# Shaping a minibinder against a Bacteroidota DNA-binding protein

Target, a DNA-binding protein from Bacteroidota (possibly a single domain): MNIEDIQSICKELQAVTEDIKWEHDLVFSIGGKMFCIVGLDQAPTSASFKVKEDEFEELSNREGFKPAPYVAKYKWVLTDDINRMSKTDWKRYIEQSYNLVKDKLPNKTKKQLDV

Starting minibinder, 76 residues: MPRLSRDEKRSVAALVREALKENDKELYAVVDVLFDRMSAADVLDVLDIAENEDFDDDEQYGLVIWYLYNRYVRRQ

Predicted structure:
Amino acid sequence: MNIEDIQSICKELQAVTEDIKWEHDLVFSIGGKMFCIVGLDQAPTSASFKVKEDEFEELSNREGFKPAPYVAKYKWVLTDDINRMSKTDWKRYIEQSYNLVKDKLPNKTKKQLDV
Amino acid sequence: MPRLSRDEKRSVAALVREALKENDKELYAVVDVLFDRMSAADVLDVLDIAENEDFDDDEQYGLVIWYLYNRYVRRQ
């Protein structure tokens, strides 16, 4: 599992934008709202993403995972190493985070983006 | 740099909140210059003040505060 694998998963999702923020973070967004953040200057590579409320407690307590500070109340988790999970798990969680963020977008925005 | 007073921390926190509210690139640049010169302990205090004020519940602003914490507190 590497950064290119995350990029490939995100590229398959509708209307995703990719950007480097603050020189160090690879950020994937839908409708201007971030759903996955990859720490490029972390070794190993770290990542943060949003999860469903009923999955948050278990996932954030796994080894190598924790609630993301300041955004834990929105059910964001941080993994210290993207290799804590398989490509299959990453595909599921990235798609889930994307949908959780997309579903909160204004209906007008979702229509404009054809999502 | 000497530790900041309580009033100085509140002033910097107000600047962070304004940068977030206005999405102002120039204010973000000022925040970066200030945080780069501050101790991690003072940055942490400022971020806690900015998060704890009457602040509209906006997930994306929380992510920016999380980034500033990650860059200026966790790293150093």

The target site combines hydrophobic strand residues (Met34, Ile37, Trp76, Leu78) with loops bearing Trp22, Pro69, Tyr70 and Tyr74. It also offers acidic Asp25 and Asp41 and basic Lys33, Lys50 and Lys104. The binder engages it mainly through helix 4.

All structures and effects described here come from computation, not from experiment. Each design is built on, and compared with, the parent sequence, meaning the best one so far. Substitutions always refer to the binder.

## 1. Tyr69Gln

The complex bearing Tyr69Gln is predicted to be looser than the starting one. In helix 4, binder Tyr69 rests against target Tyr70. The glutamine variant cannot be placed reliably, so the loss of aromatic packing is only a plausible explanation. Tyrosine stays.

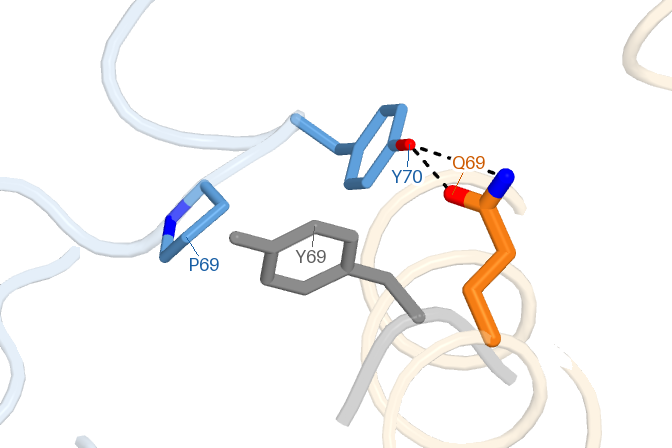
Tyr69Gln beside target Pro69 and Tyr70, with the old side chain gray, the new one orange and target residues blue. Dashes in these pictures mark polar contacts in a single prediction; the discussion ignores those that don't recur across predictions.

## 2. Gln60Asp + Ile65Met

Against the parent sequence, Gln60Asp + Ile65Met ties on predicted affinity. In helix 4, binder Gln60 hydrogen-bonds to the backbone of target Met34; aspartate exchanges this for a salt bridge with target Lys33, perhaps an even trade. Methionine at 65 meets target Tyr70 as isoleucine does. Neither substitution is kept.

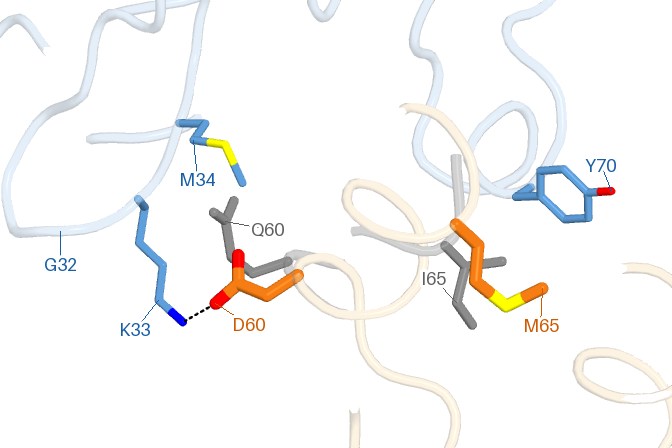
Gln60Asp + Ile65Met with target Gly32, Lys33, Met34 and Tyr70.

## 3. Asp57Val + Ile65Gly

Introducing Asp57Val + Ile65Gly leaves computed affinity about the same. Valine at loop position 57 gives up a salt bridge to target Lys73 and a hydrogen bond to target Tyr74, while glycine loses touch with target Tyr70. The binder resettles and its Leu63 reaches target Ile37, which may help compensate. The parent sequence stands.

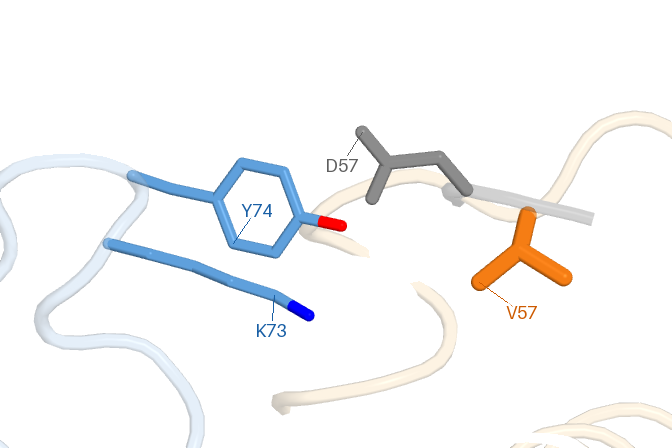
Asp57Val with target Lys73 and Tyr74.

## 4. Asp48Ile + Gln60Asn

With Asp48Ile + Gln60Asn, modelled binding appears essentially unaffected. Isoleucine in helix 3 cannot make aspartate's hydrogen bond to target Tyr70. The shorter amide at 60 bonds to the target backbone at Gly32 instead of Met34, so it seems to fill a similar role in the shifted complex. Neither is retained.

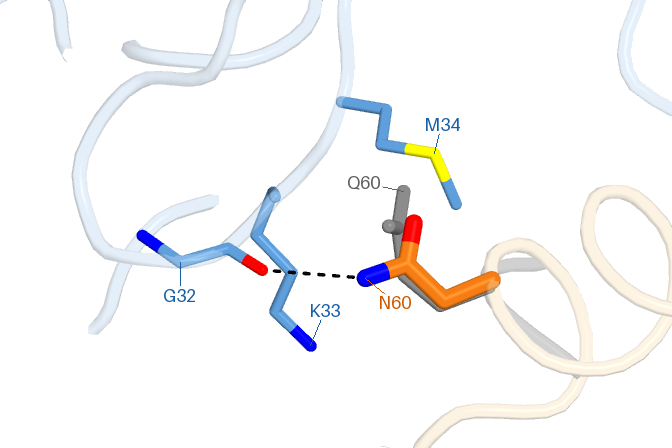
Gln60Asn with target Gly32, Lys33 and Met34.

## 5. Leu63Pro + Trp66Ala

For Leu63Pro + Trp66Ala, the predicted result is a loss in binding. In the parent sequence, Leu63 lies against target Met34, Val71 and Trp76, and binder Trp66 covers target Ala68, Pro69 and Leu78. The variant yields no dependable structure of the complex. Proline may disrupt helix 4, but its effect cannot be separated from the alanine's. Both are dropped.

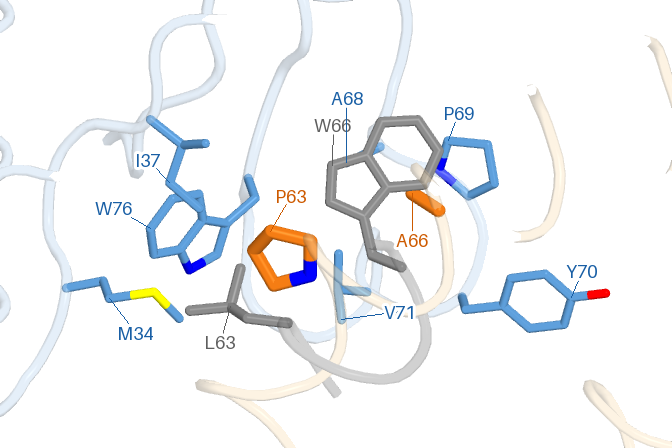
Leu63Pro + Trp66Ala with target Met34, Ala68, Pro69, Val71 and Trp76.

## 6. Val64Gly + Trp66Ser

The complex bearing Val64Gly + Trp66Ser is predicted to be much tighter. Glycine removes a helix 4 valine that only grazes target Trp22. Serine replaces tryptophan's broad packing with a hydrogen bond to the backbone of target Pro69. The binder moves, bringing its Pro2, Asp7 and Glu8 onto the target's Lys21 to Glu23 stretch. Less bulk may let helix 4 seat differently, though neither substitution can take sole credit. Both enter the parent sequence.

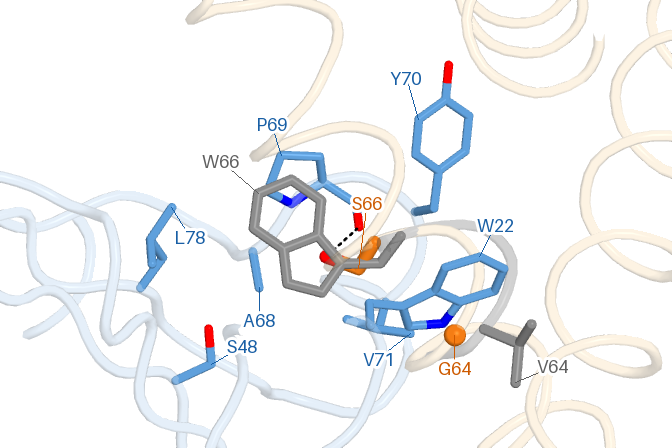
Val64Gly + Trp66Ser with target Trp22, Ala68, Pro69 and Leu78.

## 7. Gln60Phe + Arg74Glu

Against the new parent sequence, Gln60Phe + Arg74Glu loses heavily on predicted affinity and is set aside. Phenylalanine cannot supply glutamine's hydrogen bond to the backbone of target Met34 and may crowd that spot. Glutamate at loop position 74 should ease repulsion from target Lys66, but the binder's placement is too uncertain to check either idea.

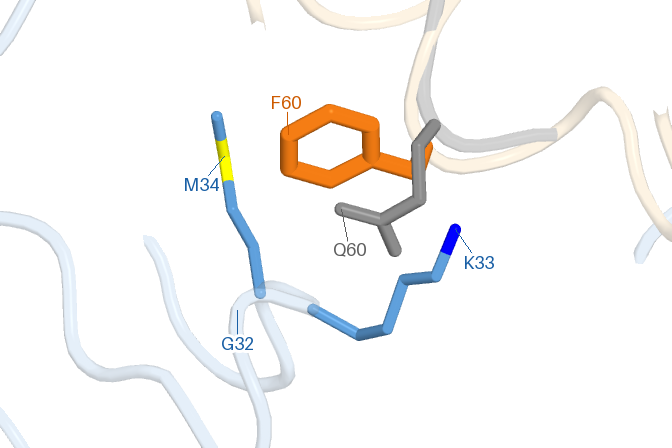
Gln60Phe with target Gly32, Lys33 and Met34.

## 8. Ser11Thr + Tyr67Ser

Introducing Ser11Thr + Tyr67Ser increases predicted affinity. In helix 4, Tyr67 spreads over target Lys21, Trp22, Asp25 and Ile37; serine still touches that tryptophan and hydrogen-bonds to the aspartate. In helix 1, Ser11 skims target Trp22, whereas threonine has no lasting partner here. As the binder shifts, its recently gained N-terminal contacts give way to packing by its Tyr28 and Leu47. A small hydroxyl side chain may suit the nearby carboxylate, but the gain belongs to the pair, and both carry forward.

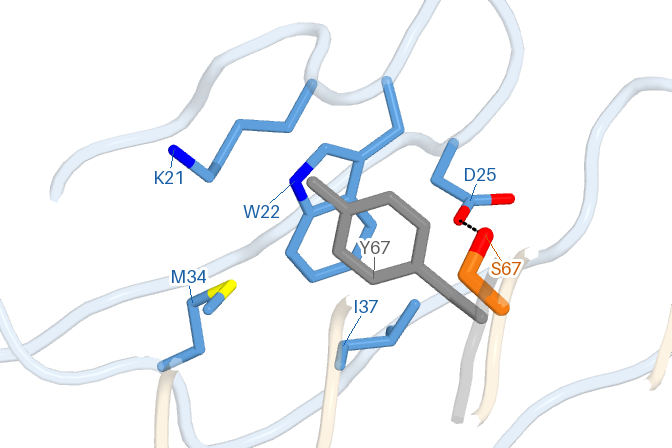
Tyr67Ser with target Lys21, Trp22, Asp25, Met34 and Ile37.

## 9. Asn23Glu + Leu47Ser

With Asn23Glu + Leu47Ser, computed binding appears little changed. The binder's loop loses a hydrogen bond from Asn23 to target Lys21, and helix 3 loses leucine's packing against target Tyr70. In the altered arrangement, binder Asp7 pairs with target Lys21, suggesting that these contacts are replaceable. Neither substitution is adopted.

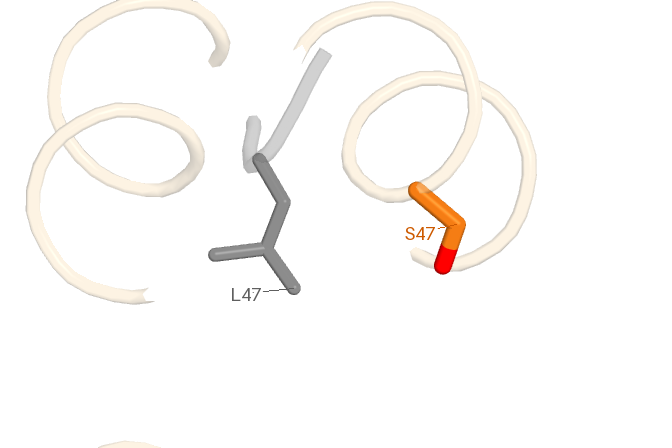
Leu47Ser, with the old binder superimposed on the new placement and no target residue near enough to draw.

## 10. Tyr28Leu + Ser66Phe

For Tyr28Leu + Ser66Phe, predicted binding is on a par with the parent sequence, which stays. Leucine in helix 2 loses tyrosine's contacts with target Trp22 and Glu23, while helix 1 moves onto that tryptophan. Phenylalanine trades serine's hydrogen bond for packing against target Ser48, Ala68, Pro69 and Leu78. In this setting, binder position 66 apparently need not be small.

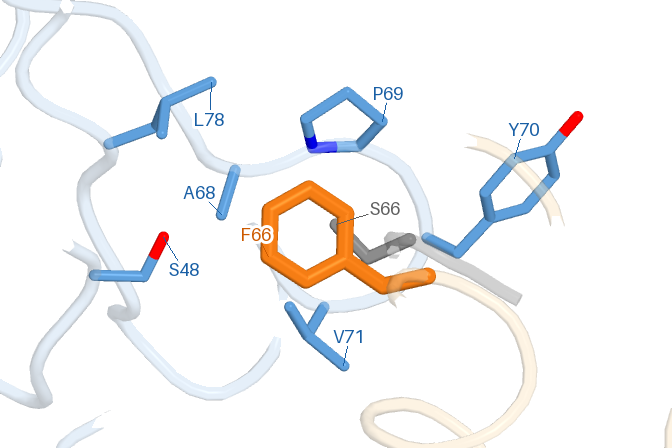
Ser66Phe with target Ser48, Ala68, Pro69 and Leu78.

## 11. Glu59Tyr + Asn70Leu

The complex bearing Glu59Tyr + Asn70Leu, both in helix 4, is expected to be looser. Binder Glu59 forms a salt bridge with target Lys50 and a hydrogen bond with target Trp76. Tyrosine gives these up, instead lying against target Tyr74 and Trp76 and bonding to the backbone of target Met34. Leucine firms up marginal contacts with target Pro69 and Leu78. The added packing seemingly cannot repay the lost charge, and the pair is discarded.

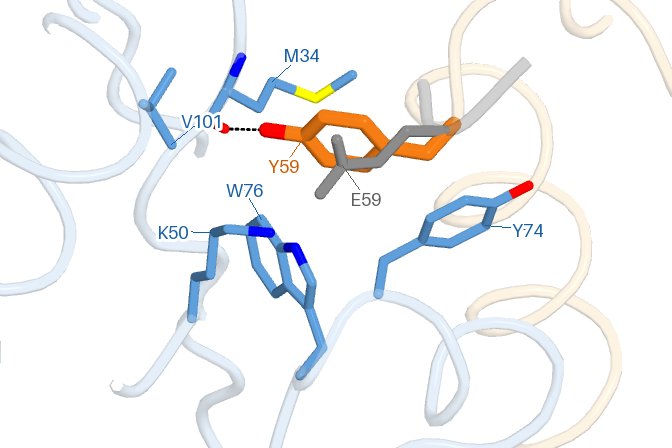
Glu59Tyr with target Met34, Lys50, Tyr74, Trp76 and Val101.

## 12. Leu20Glu + Leu63Arg

Against the parent sequence, Leu20Glu + Leu63Arg loses by a wide margin on computed affinity. Glutamate in helix 1 abandons leucine's contact with target Trp22. Arginine leaves target Met34, Val71 and Trp76 to form salt bridges with target Asp25 and Asp41. Lost hydrophobic contact and the cost of stripping water from charged groups may outweigh those bridges. Neither is kept.

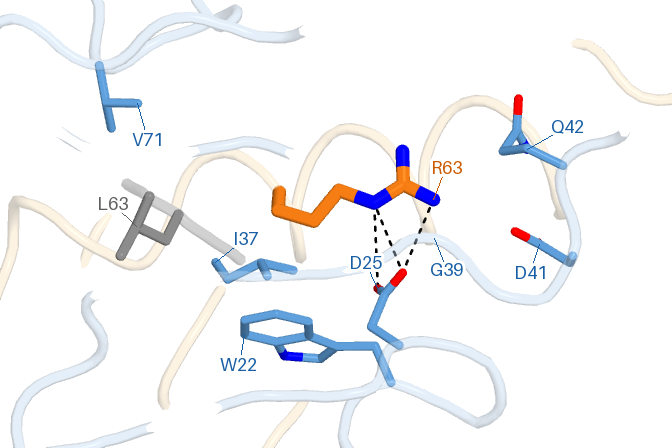
Leu63Arg with target Trp22, Asp25, Ile37 and Asp41.

## 13. Glu18Arg

Introducing Glu18Arg leaves predicted affinity effectively unchanged. Neither side chain at this helix 1 position engages the target consistently, which probably explains why reversing the charge matters so little. Glutamate remains.

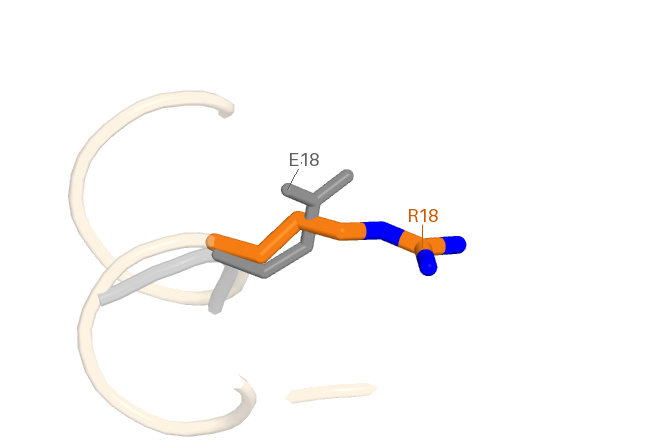
Glu18Arg, with no target residue close enough to show.

## 14. Ile65Val + Arg74Asp

With Ile65Val + Arg74Asp, modelled binding appears diminished. Valine preserves contact with target Tyr70. Aspartate turns repulsion from target Lys66 into a salt bridge, but loses arginine's packing against target Leu78, and the binder shifts. These mixed changes do not clearly account for the decline. The parent sequence holds.

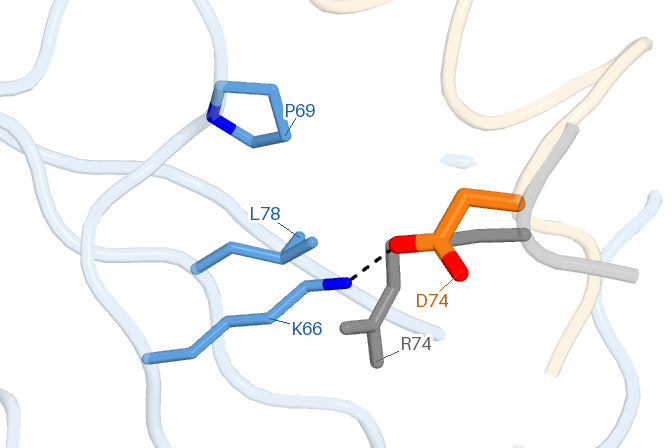
Arg74Asp with target Lys66, Pro69 and Leu78.

## 15. Leu63Ala

For Leu63Ala, the predicted result is a gain in binding. Leucine touches target Met34, Ile37, Val71 and Trp76, while alanine reaches only the tryptophan. The binder repositions, losing contacts from its Tyr28 and Leu47 as its Pro2 and Glu8 return to the target's Lys21 to Glu23 stretch. This lone substitution earns the credit, perhaps because a compact, helix-friendly residue improves the overall fit. It joins the parent sequence.

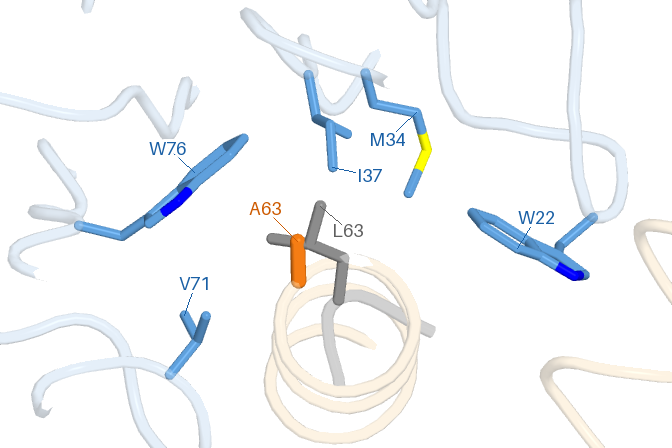
Leu63Ala with target Trp22, Met34, Ile37, Val71 and Trp76.

## 16. Arg71Tyr

The complex bearing Arg71Tyr is predicted to be far looser. From helix 4, Arg71 forms salt bridges with target Asp25 and Asp41 and hydrogen-bonds to the backbone of target His24. Tyrosine merely leans on the histidine, and the binder shifts. This acidic patch appears to need a positive partner, so arginine stays.

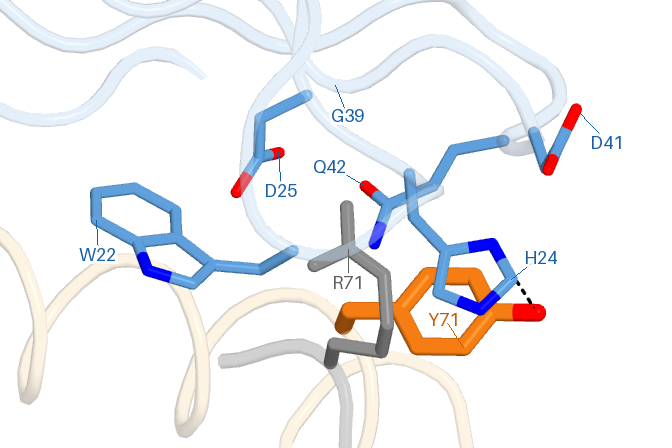
Arg71Tyr with target Trp22, His24, Asp25 and Asp41.

## 17. Asp58Gln + Glu59Met

Against the parent sequence, Asp58Gln + Glu59Met loses greatly on predicted affinity. Glutamine in helix 4 hydrogen-bonds to target Tyr74, where aspartate simply packs. Methionine sits among target Val71, Tyr74 and Trp76 but forfeits glutamate's salt bridges to target Lys50 and Lys104 and its hydrogen bond to the tryptophan. As in design 11, the missing carboxylate is the likely cause, although neither design isolates it. Both substitutions are dropped.

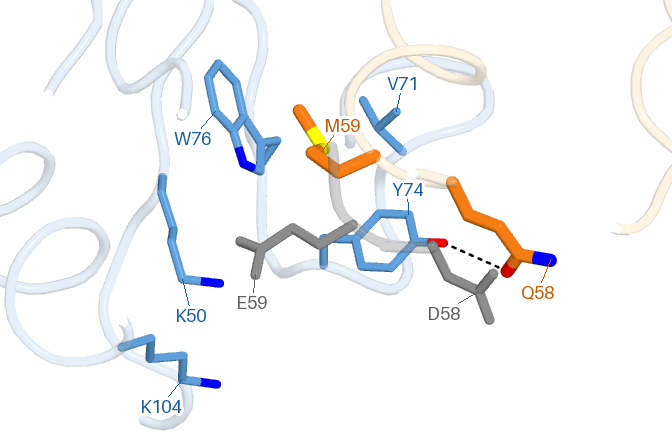
Asp58Gln + Glu59Met with target Lys50, Val71, Tyr74, Trp76 and Lys104.

## 18. Ile65Val

Introducing Ile65Val alone decreases computed affinity, and isoleucine stays. Both side chains meet target Tyr70, though binder Asp58 loses contact with target Tyr74. Valine may therefore have contributed to the decline in design 14. The contacts offer no clear reason, and size alone is insufficient, since glycine is tolerated here in the different context of design 3.

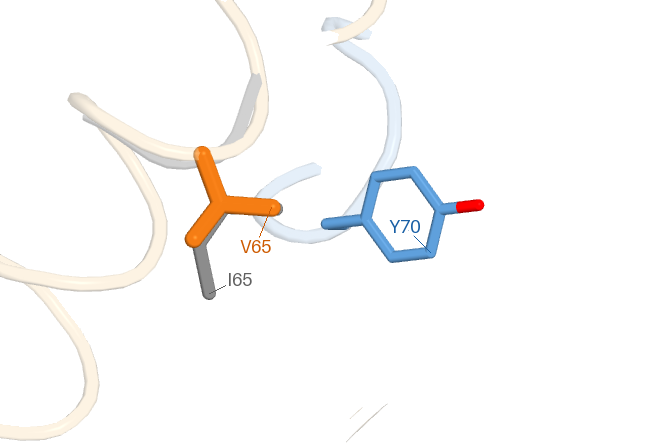
Ile65Val with target Tyr70.

## What this target wants

The best is design 15, which carries Ser11Thr + Leu63Ala + Val64Gly + Trp66Ser + Tyr67Ser. It has a confidently modelled interface and is predicted to bind far better than the start.

Its sequence: MPRLSRDEKRTVAALVREALKENDKELYAVVDVLFDRMSAADVLDVLDIAENEDFDDDEQYGAGISSLYNRYVRRQ

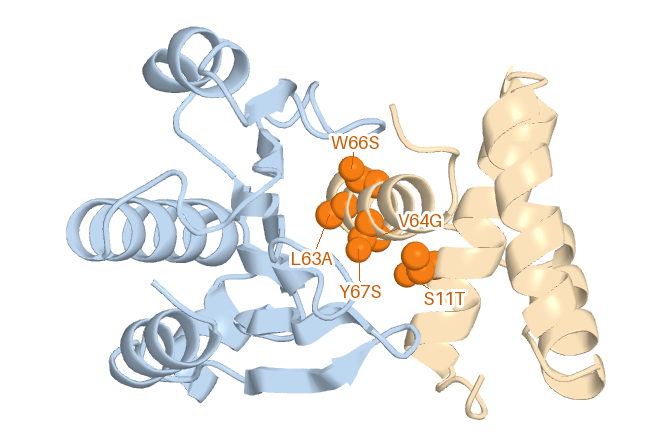
The final complex, with the target pale blue, the binder pale orange and side chains that differ from the start as orange spheres.

The predictions favor a helix 4 anchored by complementary charges: binder Glu59 facing target Lys50 and Lys104, and binder Arg71 facing target Asp25 and Asp41. They also favor keeping binder Ile65 and aromatic Tyr69 against target Tyr70, with a polar residue at binder position 60 near target Lys33 and Met34.

Between the charged anchors, small binder side chains fare best: Ala63, Gly64, Ser66 and Ser67, with the serines offering hydrogen bonds. Of these, only the alanine is tested alone, and phenylalanine at 66 ties within a pair. Contacts from the binder's N-terminal region to the area around target Trp22 come and go and seem more negotiable.

The predictions argue against replacing either charged anchor with a neutral side chain, and against glutamine at binder position 69 or valine at 65. On the weaker evidence of paired substitutions, they also disfavor proline or arginine at 63 and phenylalanine at 60.